The target was the rod shape-determining protein MreC from Streptococcus.

Target sequence: MSSGSNQALRENMLVTSGGFLVGRVSGVTRSSSHVDLLTCGKLFNLPIKVVDKKRSIYGNLKNFNTDSQLMIASEFNSSDPIEIGTKVYTSGLDGESVSGIVVGKVVTIKESPDKLKREIGIQLFADFSTIDYVDVLGEK

Starting binder, a 70-residue minibinder: QEIYRFRFNFLFRLMLKKLKKLKKKKKKKKKKPKVIATQKVNDDDDDDKQYMVTLYDDGSLTIEKIDDDQ

Structure prediction before any mutation:
């Protein structure tokens, strides 16, 4: 936290409501911070993990697809199996965002035959029609 | 762990709810986002810290710490 900044928030702080991810601080100026909600359609590039009892598979959130109403993630670091219904959390691999915040669950999987190109669709757990407050979270 | 909470008043929450409806009607995309709600919010723990929160029609927010007083 810089004493020369008028701004308390930092880039990559996560934004939650009801314990579920709703957005992220995407930019900070001297006087303001900019937050993108997950459903805004912009590119996120937020590190995430798909976690089941046996393994975590790491990738990145990309963007919300308004036609399917799913959050799209890709750039996975593994060809290990991903199963429908598996929960998705933030991974914190950017060193600034909080790890372990619940995003949603896997509902679609699109893979190339060699499984080197994988894209998942995530049903978000946050209810964007009933946001009463947001929490902005970061690591010291 | 740092936690900053911003509680929205009724009008701000209403505009957030309307925002979901507006994104379903994609007739013609705007070139730049427009303000649809704004609100002052106080820090729960520090009454000298106030923020201006602005909601835009593209689903983004800005949060500006209001200077300063002593």
């Amino acid at each position: 936290m810089s004493s020369g900044s008028n701004q308390a928030l930092r880039e990559n702080m996560l934004v939650t409501s009801g314990g579920f991810l709703v957005g992220r601080v995407s930019g900070v100026t001297r006087s303001s911070s900019h937050v993108d909600l997950l459903t805004c359609g912009k590119l996120f590039n937020l590190p995430i993990k798909v976690v089941d009892k046996k393994r975590s598979i790491y990738g990145n959130l990309k963007n919300f697809n308004t036609d399917s109403q799913l959050m799209i993630a890709s750039e996975f670091n593994s060809s290990d199996p991903i199963e429908i219904g598996t929960k998705v959390y933030t991974s914190g691999l950017d060193g600034e965002s909080v790890s372990g915040i619940v995003v949603g669950k896997v509902v679609t999987i699109k893979e190339s035959p060699d499984k080197l190109k994988r894209e998942i669709g995530i049903q978000l757990f946050a209810d964007f029609s009933t946001i009463d407050y947001v929490d902005v979270l970061g690591e010291k | 762990q740092e936690i900053y909470r911003f509680r929205f008043n009724f009008l701000f929450r209403l505009m957030l709810k309307k925002l979901k409806k507006l994104k379903k009607k994609k007739k013609k995309k705007k070139k730049k986002p427009k303000v649809i709600a704004t609100q002052k919010v106080n820090d729960d723990d520090d009454d000298d810290k106030q923020y201006m929160v602005t909601l835009y029609d593209d689903g983004s927010l800005t949060i500006e710490k209001i200077d300063d007083d002593q």

All structures and binding outcomes here were predicted, with no experimental measurements behind them.

## Mutant 1: Lys26Glu

As a result of Lys26Glu, predicted affinity held about steady. Position 26, in the binder's first helix, made no lasting contact with the target as either lysine or glutamate, which probably explains why reversing its charge mattered so little. The starting design remained the current lead.

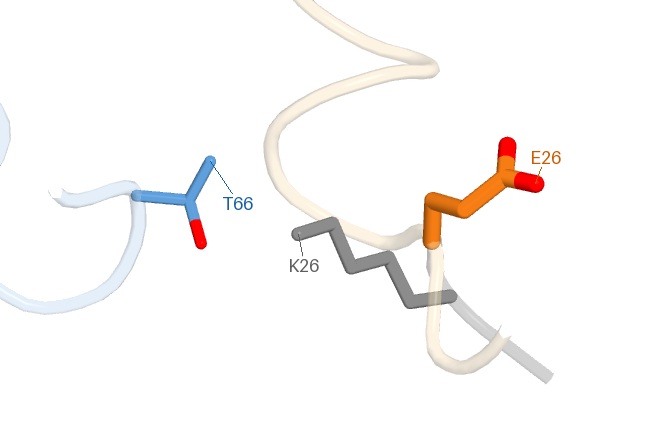
Lys26Glu near the target's Thr66, with the old side chain in gray, the new one in orange and target residues in blue. The close-ups each come from a single predicted structure, whose polar contacts are dashed; only those that persist from model to model count as bonds in the text.

## Mutant 2: Leu61Trp

For the binder carrying Leu61Trp, predicted association was strongly disfavored relative to the current lead. Leu61, in the fourth strand, had packed against the target's Val35 and shared a backbone hydrogen bond with it. Tryptophan kept both and also reached the target's Val15, Leu37 and Val134, but the binder's Lys23 lost its hold on Thr39 and Cys40. The large ring may have been hard to accommodate despite its extra contacts, and the mutation was dropped.

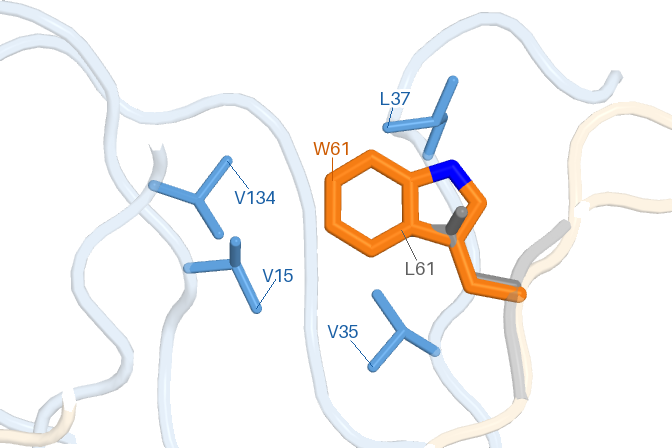
Leu61Trp with the target's Val15, Val35, Leu37 and Val134.

## Mutant 3: Ile3Leu

The Ile3Leu variant was predicted to associate about as readily as the current lead. Both isomers lay against the target's Asp135 and Leu137 from the binder's first strand, so the exact branching seemed unimportant here. The binder's Lys23 lost its hydrogen bond to Thr39 at no evident cost. Ile3 was retained.

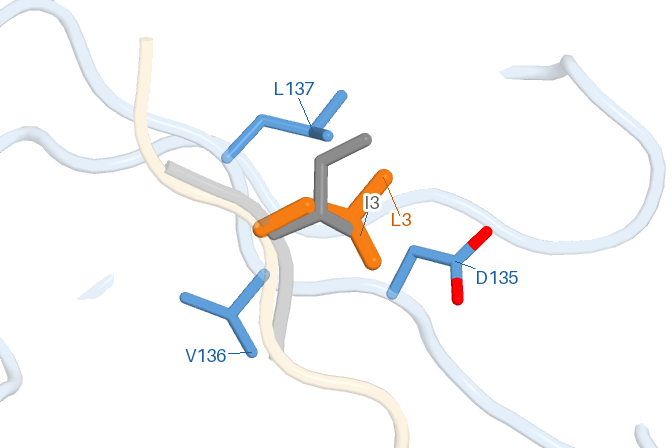
Ile3Leu beside the target's Asp135, Val136 and Leu137.

## Mutant 4: Ser60Thr

The model said Ser60Thr strengthened the interface. In the fourth strand, serine had rested on the target's His34, whereas threonine rested on Asp36, and the neighboring Leu61 gained packing against the target's Leu37. Threonine's beta-branched side chain favors an extended backbone, so it may have steadied this strand along the target's edge. This mutant became the current lead.

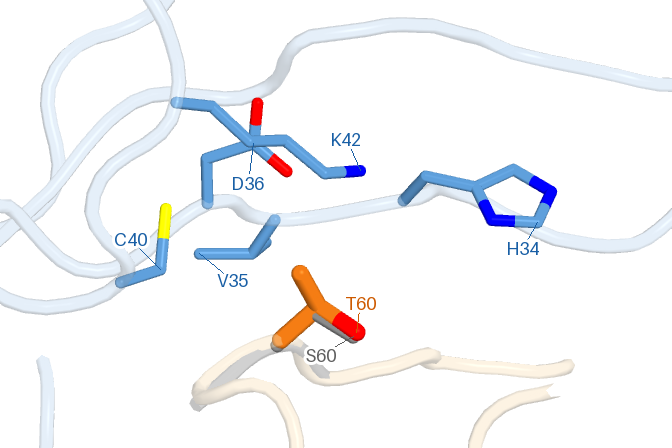
Ser60Thr with the target's His34, Val35, Asp36, Cys40 and Lys42.

## Mutant 5: Arg5Leu and Thr60Ser

With Arg5Leu and Thr60Ser together, predicted affinity fell sharply, and the binder could not be placed reliably on the target. Arg5, in the first strand, had packed on the target's Tyr133 and formed a salt bridge with Asp135, which leucine cannot do. Thr60Ser undid the previous gain, but the starting design had docked with serine there, making Arg5Leu the likelier cause of the uncertain pose. Neither mutation was kept.

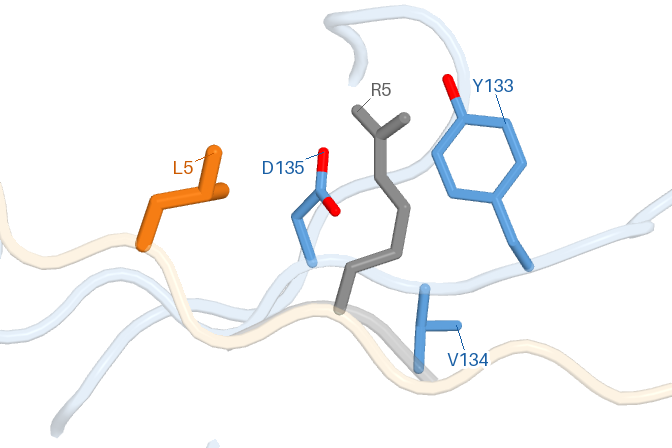
Arg5Leu, laid onto the earlier design's pose, with the target's Tyr133, Val134 and Asp135.

## Mutant 6: Leu16Glu and Asp58Gly

For the binder carrying Leu16Glu and Asp58Gly, computed association was far less favorable than for the current lead. Leu16, in the first helix, had packed on the target's Ile131, and glutamate lost that contact. Loop position 58 only grazed the target before and after. The pose shifted, pulling the binder's Tyr4 off Ala8 and Leu9. Putting a charge against a hydrophobic partner was a plausible cause, though glycine could also have loosened the loop. Both were discarded.

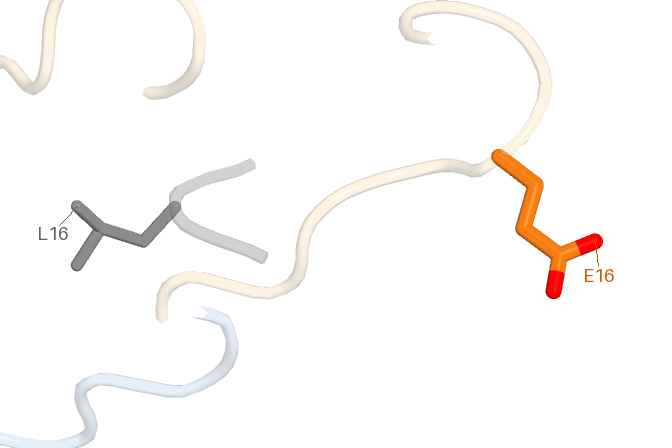
Leu16Glu, with the old binder laid onto the new pose and no target residue close enough to draw.

## Mutant 7: Leu61Val

The Leu61Val variant was expected to associate far less readily than the current lead. Valine preserved the backbone hydrogen bond to the target's Val35 but lost leucine's packing on Val35 and Leu37. It was probably too short to reach this hydrophobic patch, and strand pairing alone did not compensate. Leu61 stayed.

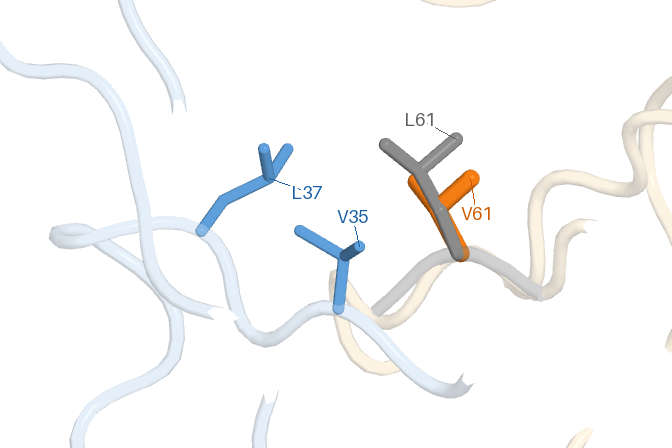
Leu61Val opposite the target's Val35 and Leu37.

## Mutant 8: Tyr4Phe and Asp67Lys

According to the model, Tyr4Phe with Asp67Lys left the interface about as strong as before. Phenylalanine reproduced tyrosine's packing on the target's Ala8 and Leu9 and its backbone bond to Val136, suggesting that the hydroxyl contributed little. Asp67, in a loop, had only brushed the target's Ser2, and lysine found no regular partner. The current lead was unchanged.

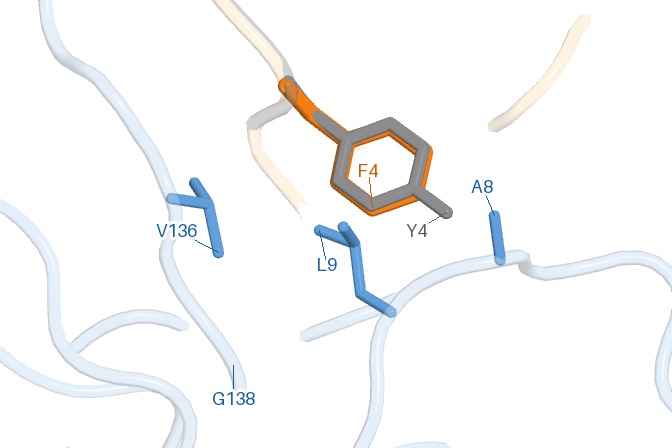
Tyr4Phe with the target's Ala8, Leu9, Val136 and Gly138.

## Mutant 9: Glu64Tyr

After Glu64Tyr, predicted affinity stayed about level. This fourth-strand position leaned on the target's Ser32 with either side chain. The aromatic ring found nothing further to pack against, so the site appeared tolerant but offered little to gain. Glu64 was retained.

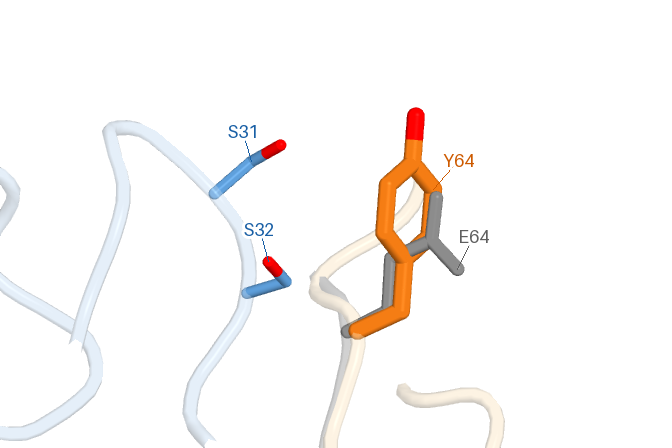
Glu64Tyr next to the target's Ser31 and Ser32.

## Mutant 10: Leu19Arg

For the binder carrying Leu19Arg, modelled association was disfavored relative to the current lead. Leu19, in the first helix, had just skimmed the target's Leu37. Arginine made no stable contact, and the binder's Leu61 also lost its packing on Leu37. Leu19 may therefore have supported a small hydrophobic cluster that a charged side chain disturbed. The mutation was dropped.

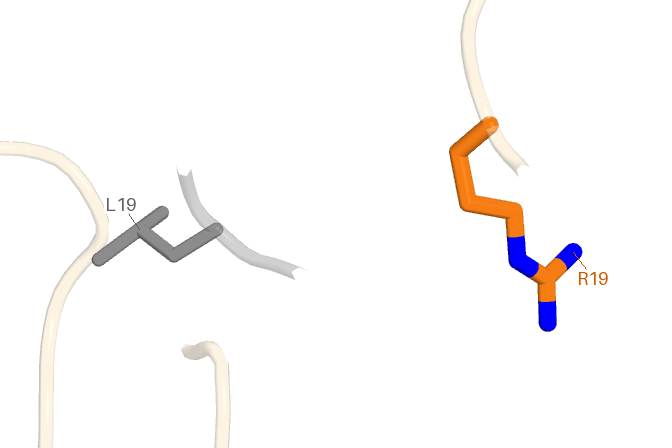
Leu19Arg, with the old binder laid onto the new pose and no target residue near enough to show.

## Mutant 11: Asp58Met

The Asp58Met variant was predicted to bind about as readily as the current lead. Asp58 had formed a salt bridge with the target's Lys42 in the starting design, but in the current lead it only grazed Lys42 and Cys40. Methionine merely brushed Cys40. The loop's negative charge seemed dispensable, though replacing it earned nothing and was not carried forward.

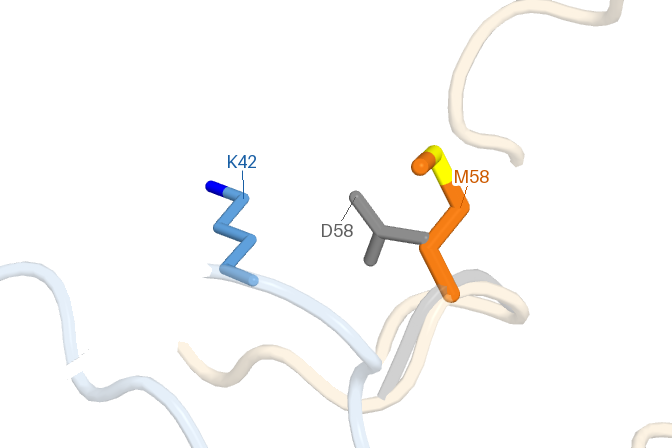
Asp58Met near the target's Lys42.

## Mutant 12: Arg5Ile and Lys23Arg

The model said Arg5Ile with Lys23Arg greatly weakened the interface. In the helix, Arg23 hydrogen-bonded to the backbone of the target's Thr39 and Cys40, which lysine had been touching only lightly. Ile5, however, lost the Asp135 salt bridge and moved from Tyr133 toward Leu137. The binder's Tyr4 took over Glu2's backbone bond to Gly138, suggesting that the first strand had slid two residues out of register. Losing Arg5 was the likelier culprit, although this pair could not establish that. Neither was kept.

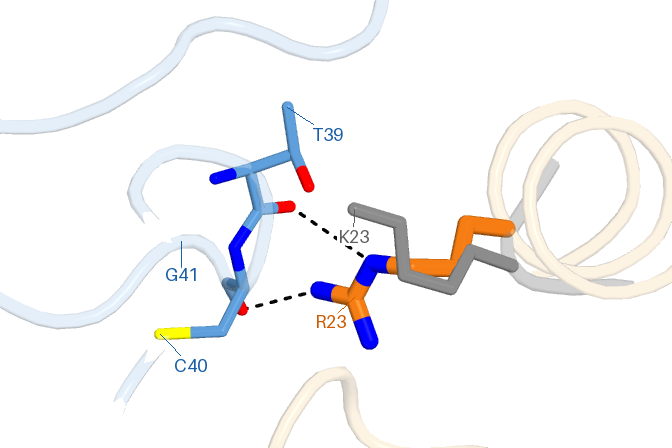
Lys23Arg with the target's Thr39, Cys40 and Gly41.

## Mutant 13: Phe8Tyr

As a result of Phe8Tyr, predicted affinity dropped steeply. Phe8, in the loop after the first strand, had nestled against the target's Ile131, Asp132, Tyr133 and Val134, with a backbone bond to Asp132. Tyrosine instead sat on Val134 and Val136, where the binder's Phe6 had been, and Tyr4 again paired with Gly138. The original site probably had no room or partner for the hydroxyl, favoring a slipped strand. Phe8 stayed.

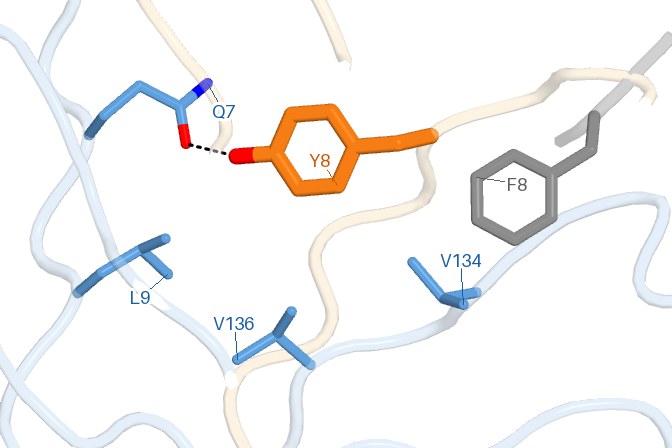
Phe8Tyr, with the old binder laid onto the new pose, beside the target's Gln7, Leu9, Val134 and Val136.

## Mutant 14: Arg5Phe

For the binder carrying Arg5Phe, predicted association was much poorer than for the current lead. Phenylalanine gave up the Asp135 salt bridge and the Tyr133 contact, packing instead on the target's Asp135 and Leu137 as the strand slipped. This single mutation isolated position 5 and agreed with the leucine and isoleucine mutants. Arginine's pairing with Asp135 likely helped fix the register, and Arg5 was retained.

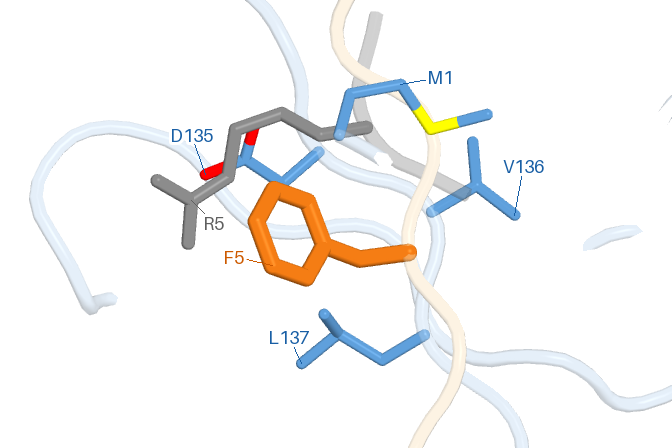
Arg5Phe, with the old binder laid onto the new pose, near the target's Met1, Asp135, Val136 and Leu137.

## Mutant 15: Lys23Ile and Leu61Met

The variant with Lys23Ile and Leu61Met was predicted to associate more readily than the current lead. Ile23 packed on the target's Thr39, which lysine had only skimmed, while the binder's Lys20 gained contact with Gln69 and Glu2 with Lys140. Met61 kept the backbone bond to Val35 but lost leucine's side-chain packing, so its contacts showed no obvious benefit. The helix may have seated better, but neither mutation could be credited alone. Both were carried forward as the new current lead.

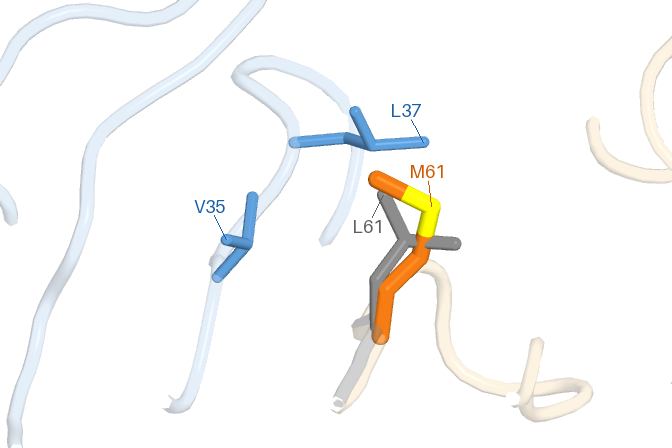
Leu61Met with the target's Val35 and Leu37.

## Mutant 16: Arg13Gln and Leu16Arg

In the model, Arg13Gln with Leu16Arg severely weakened the interface. Arg13 had formed a salt bridge with the target's Asp132, whereas glutamine only brushed Thr130. Arg16 lost leucine's packing on Ile131, and the first strand slipped again. The helix had given up both a charged and a hydrophobic contact with the same target loop, so their shares of the loss could not be separated. Both mutations were discarded.

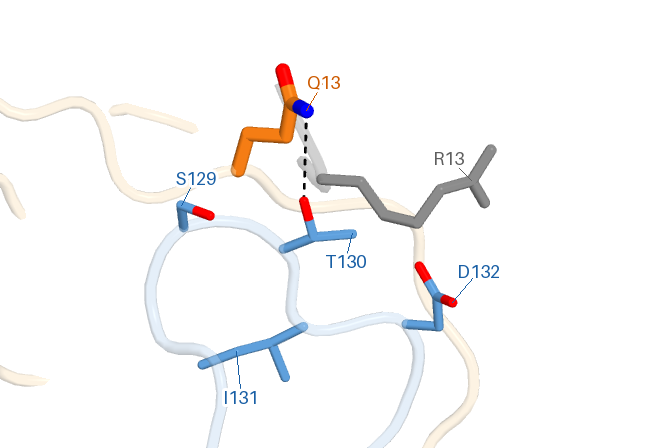
Arg13Gln near the target's Ser129, Thr130, Ile131 and Asp132.

## Mutant 17: Leu16Phe and Lys20Leu

With Leu16Phe and Lys20Leu, predicted affinity held roughly steady. Phe16 kept the contact with the target's Ile131 and added Leu37. Leu20 traded lysine's packing on Gln69 for glancing contacts with the target's Thr39, Phe64, Thr66 and Gln69. Position 16 thus seemed to accept a larger hydrophobic residue, although a gain at one site could have masked a loss at the other. The current lead stood.

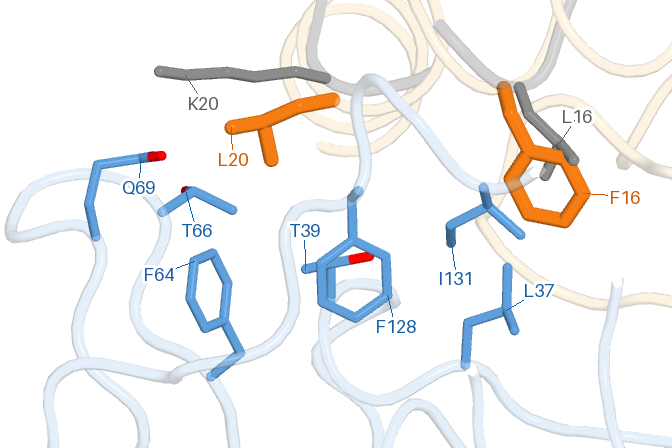
Leu16Phe and Lys20Leu with the target's Leu37, Thr39, Phe64, Thr66, Gln69, Phe128 and Ile131.

## Mutant 18: Gln1Ser and Gly59Glu

For the binder carrying Gln1Ser and Gly59Glu, computed association was less favorable than for the current lead. Position 1 stayed at the fringe of the interface. Glu59, in the fourth strand, kept glycine's backbone bond to the target's Leu37, packed on Leu37, Thr39 and Cys40, and hydrogen-bonded to Thr39. Meanwhile, the binder's Ile23 left Thr39 and Lys20 left Gln69, suggesting that the new side chain had crowded out the helix. Neither mutation was kept.

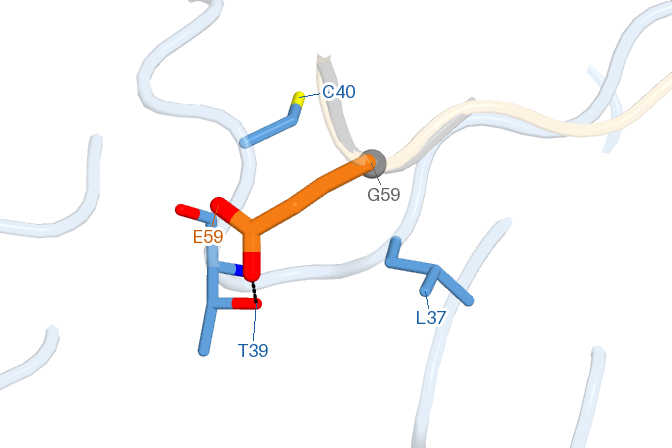
Gly59Glu against the target's Leu37, Thr39 and Cys40.

## Mutant 19: Met61Pro

The Met61Pro variant was expected to associate far less readily than the current lead. Proline packed on the target's Val35 and Leu37 and still showed a backbone bond to Val35, so the contacts alone did not explain the drop. Proline lacks an amide hydrogen and constrains the backbone, which may have compromised the fourth strand. Met61 was retained.

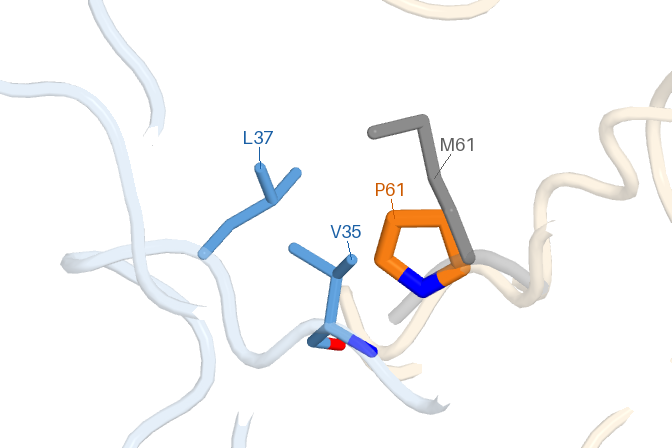
Met61Pro facing the target's Val35 and Leu37.

## The final design and what MreC wants

The best design was mutant 15, which carried Lys23Ile, Ser60Thr and Leu61Met. It had a confidently modelled interface and was predicted to bind far better than the starting design.

Final sequence: QEIYRFRFNFLFRLMLKKLKKLIKKKKKKKKKPKVIATQKVNDDDDDDKQYMVTLYDDGTMTIEKIDDDQ

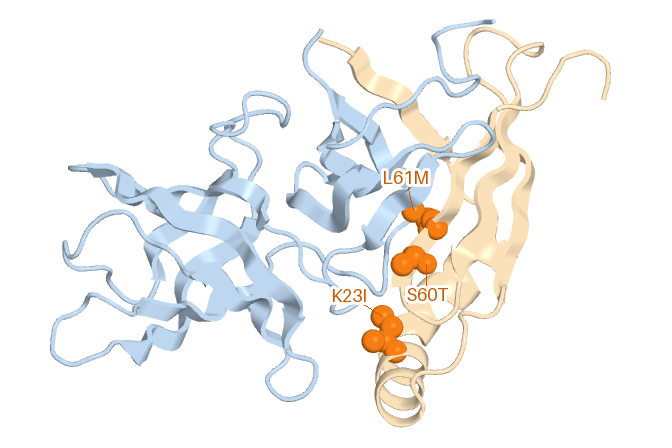
The final complex, with the target in pale blue, the binder in pale orange and the side chains at positions 23, 60 and 61 as orange spheres.

The predictions favored a binder that paired with two target strands. Binder residues 2, 4, 6 and 8 made backbone bonds to the target's Gly138, Val136, Val134 and Asp132, while residues 59, 61 and 63 paired with Leu37, Val35 and Ser33.

Along the first strand, they favored arginine at position 5 opposite the target's Asp135, and phenylalanine at position 8 against Ile131 through Val134. A hydrophobic replacement at 5 or an added hydroxyl at 8 came with a slipped or uncertain pose. Leucine at 3 and phenylalanine at 4 were tolerated.

Along the fourth strand, they favored threonine over serine at 60 and, more tentatively, glycine at 59. Position 61 suited a medium-sized, flexible hydrophobic residue, leucine or methionine, while tryptophan, valine and proline all fared much worse.

In the helix, the predictions favored hydrophobic residues at 16 and 19, near the target's Ile131 and Leu37, and mutants with a charge at either lost ground. Arg13 opposite Asp132 and Ile23 on Thr39 also looked worth keeping, though neither was changed alone. Single mutations at 26, 58 and 64 made little difference. Extra contacts were a poor guide to predicted affinity when they displaced the helix or distorted the strand pairing.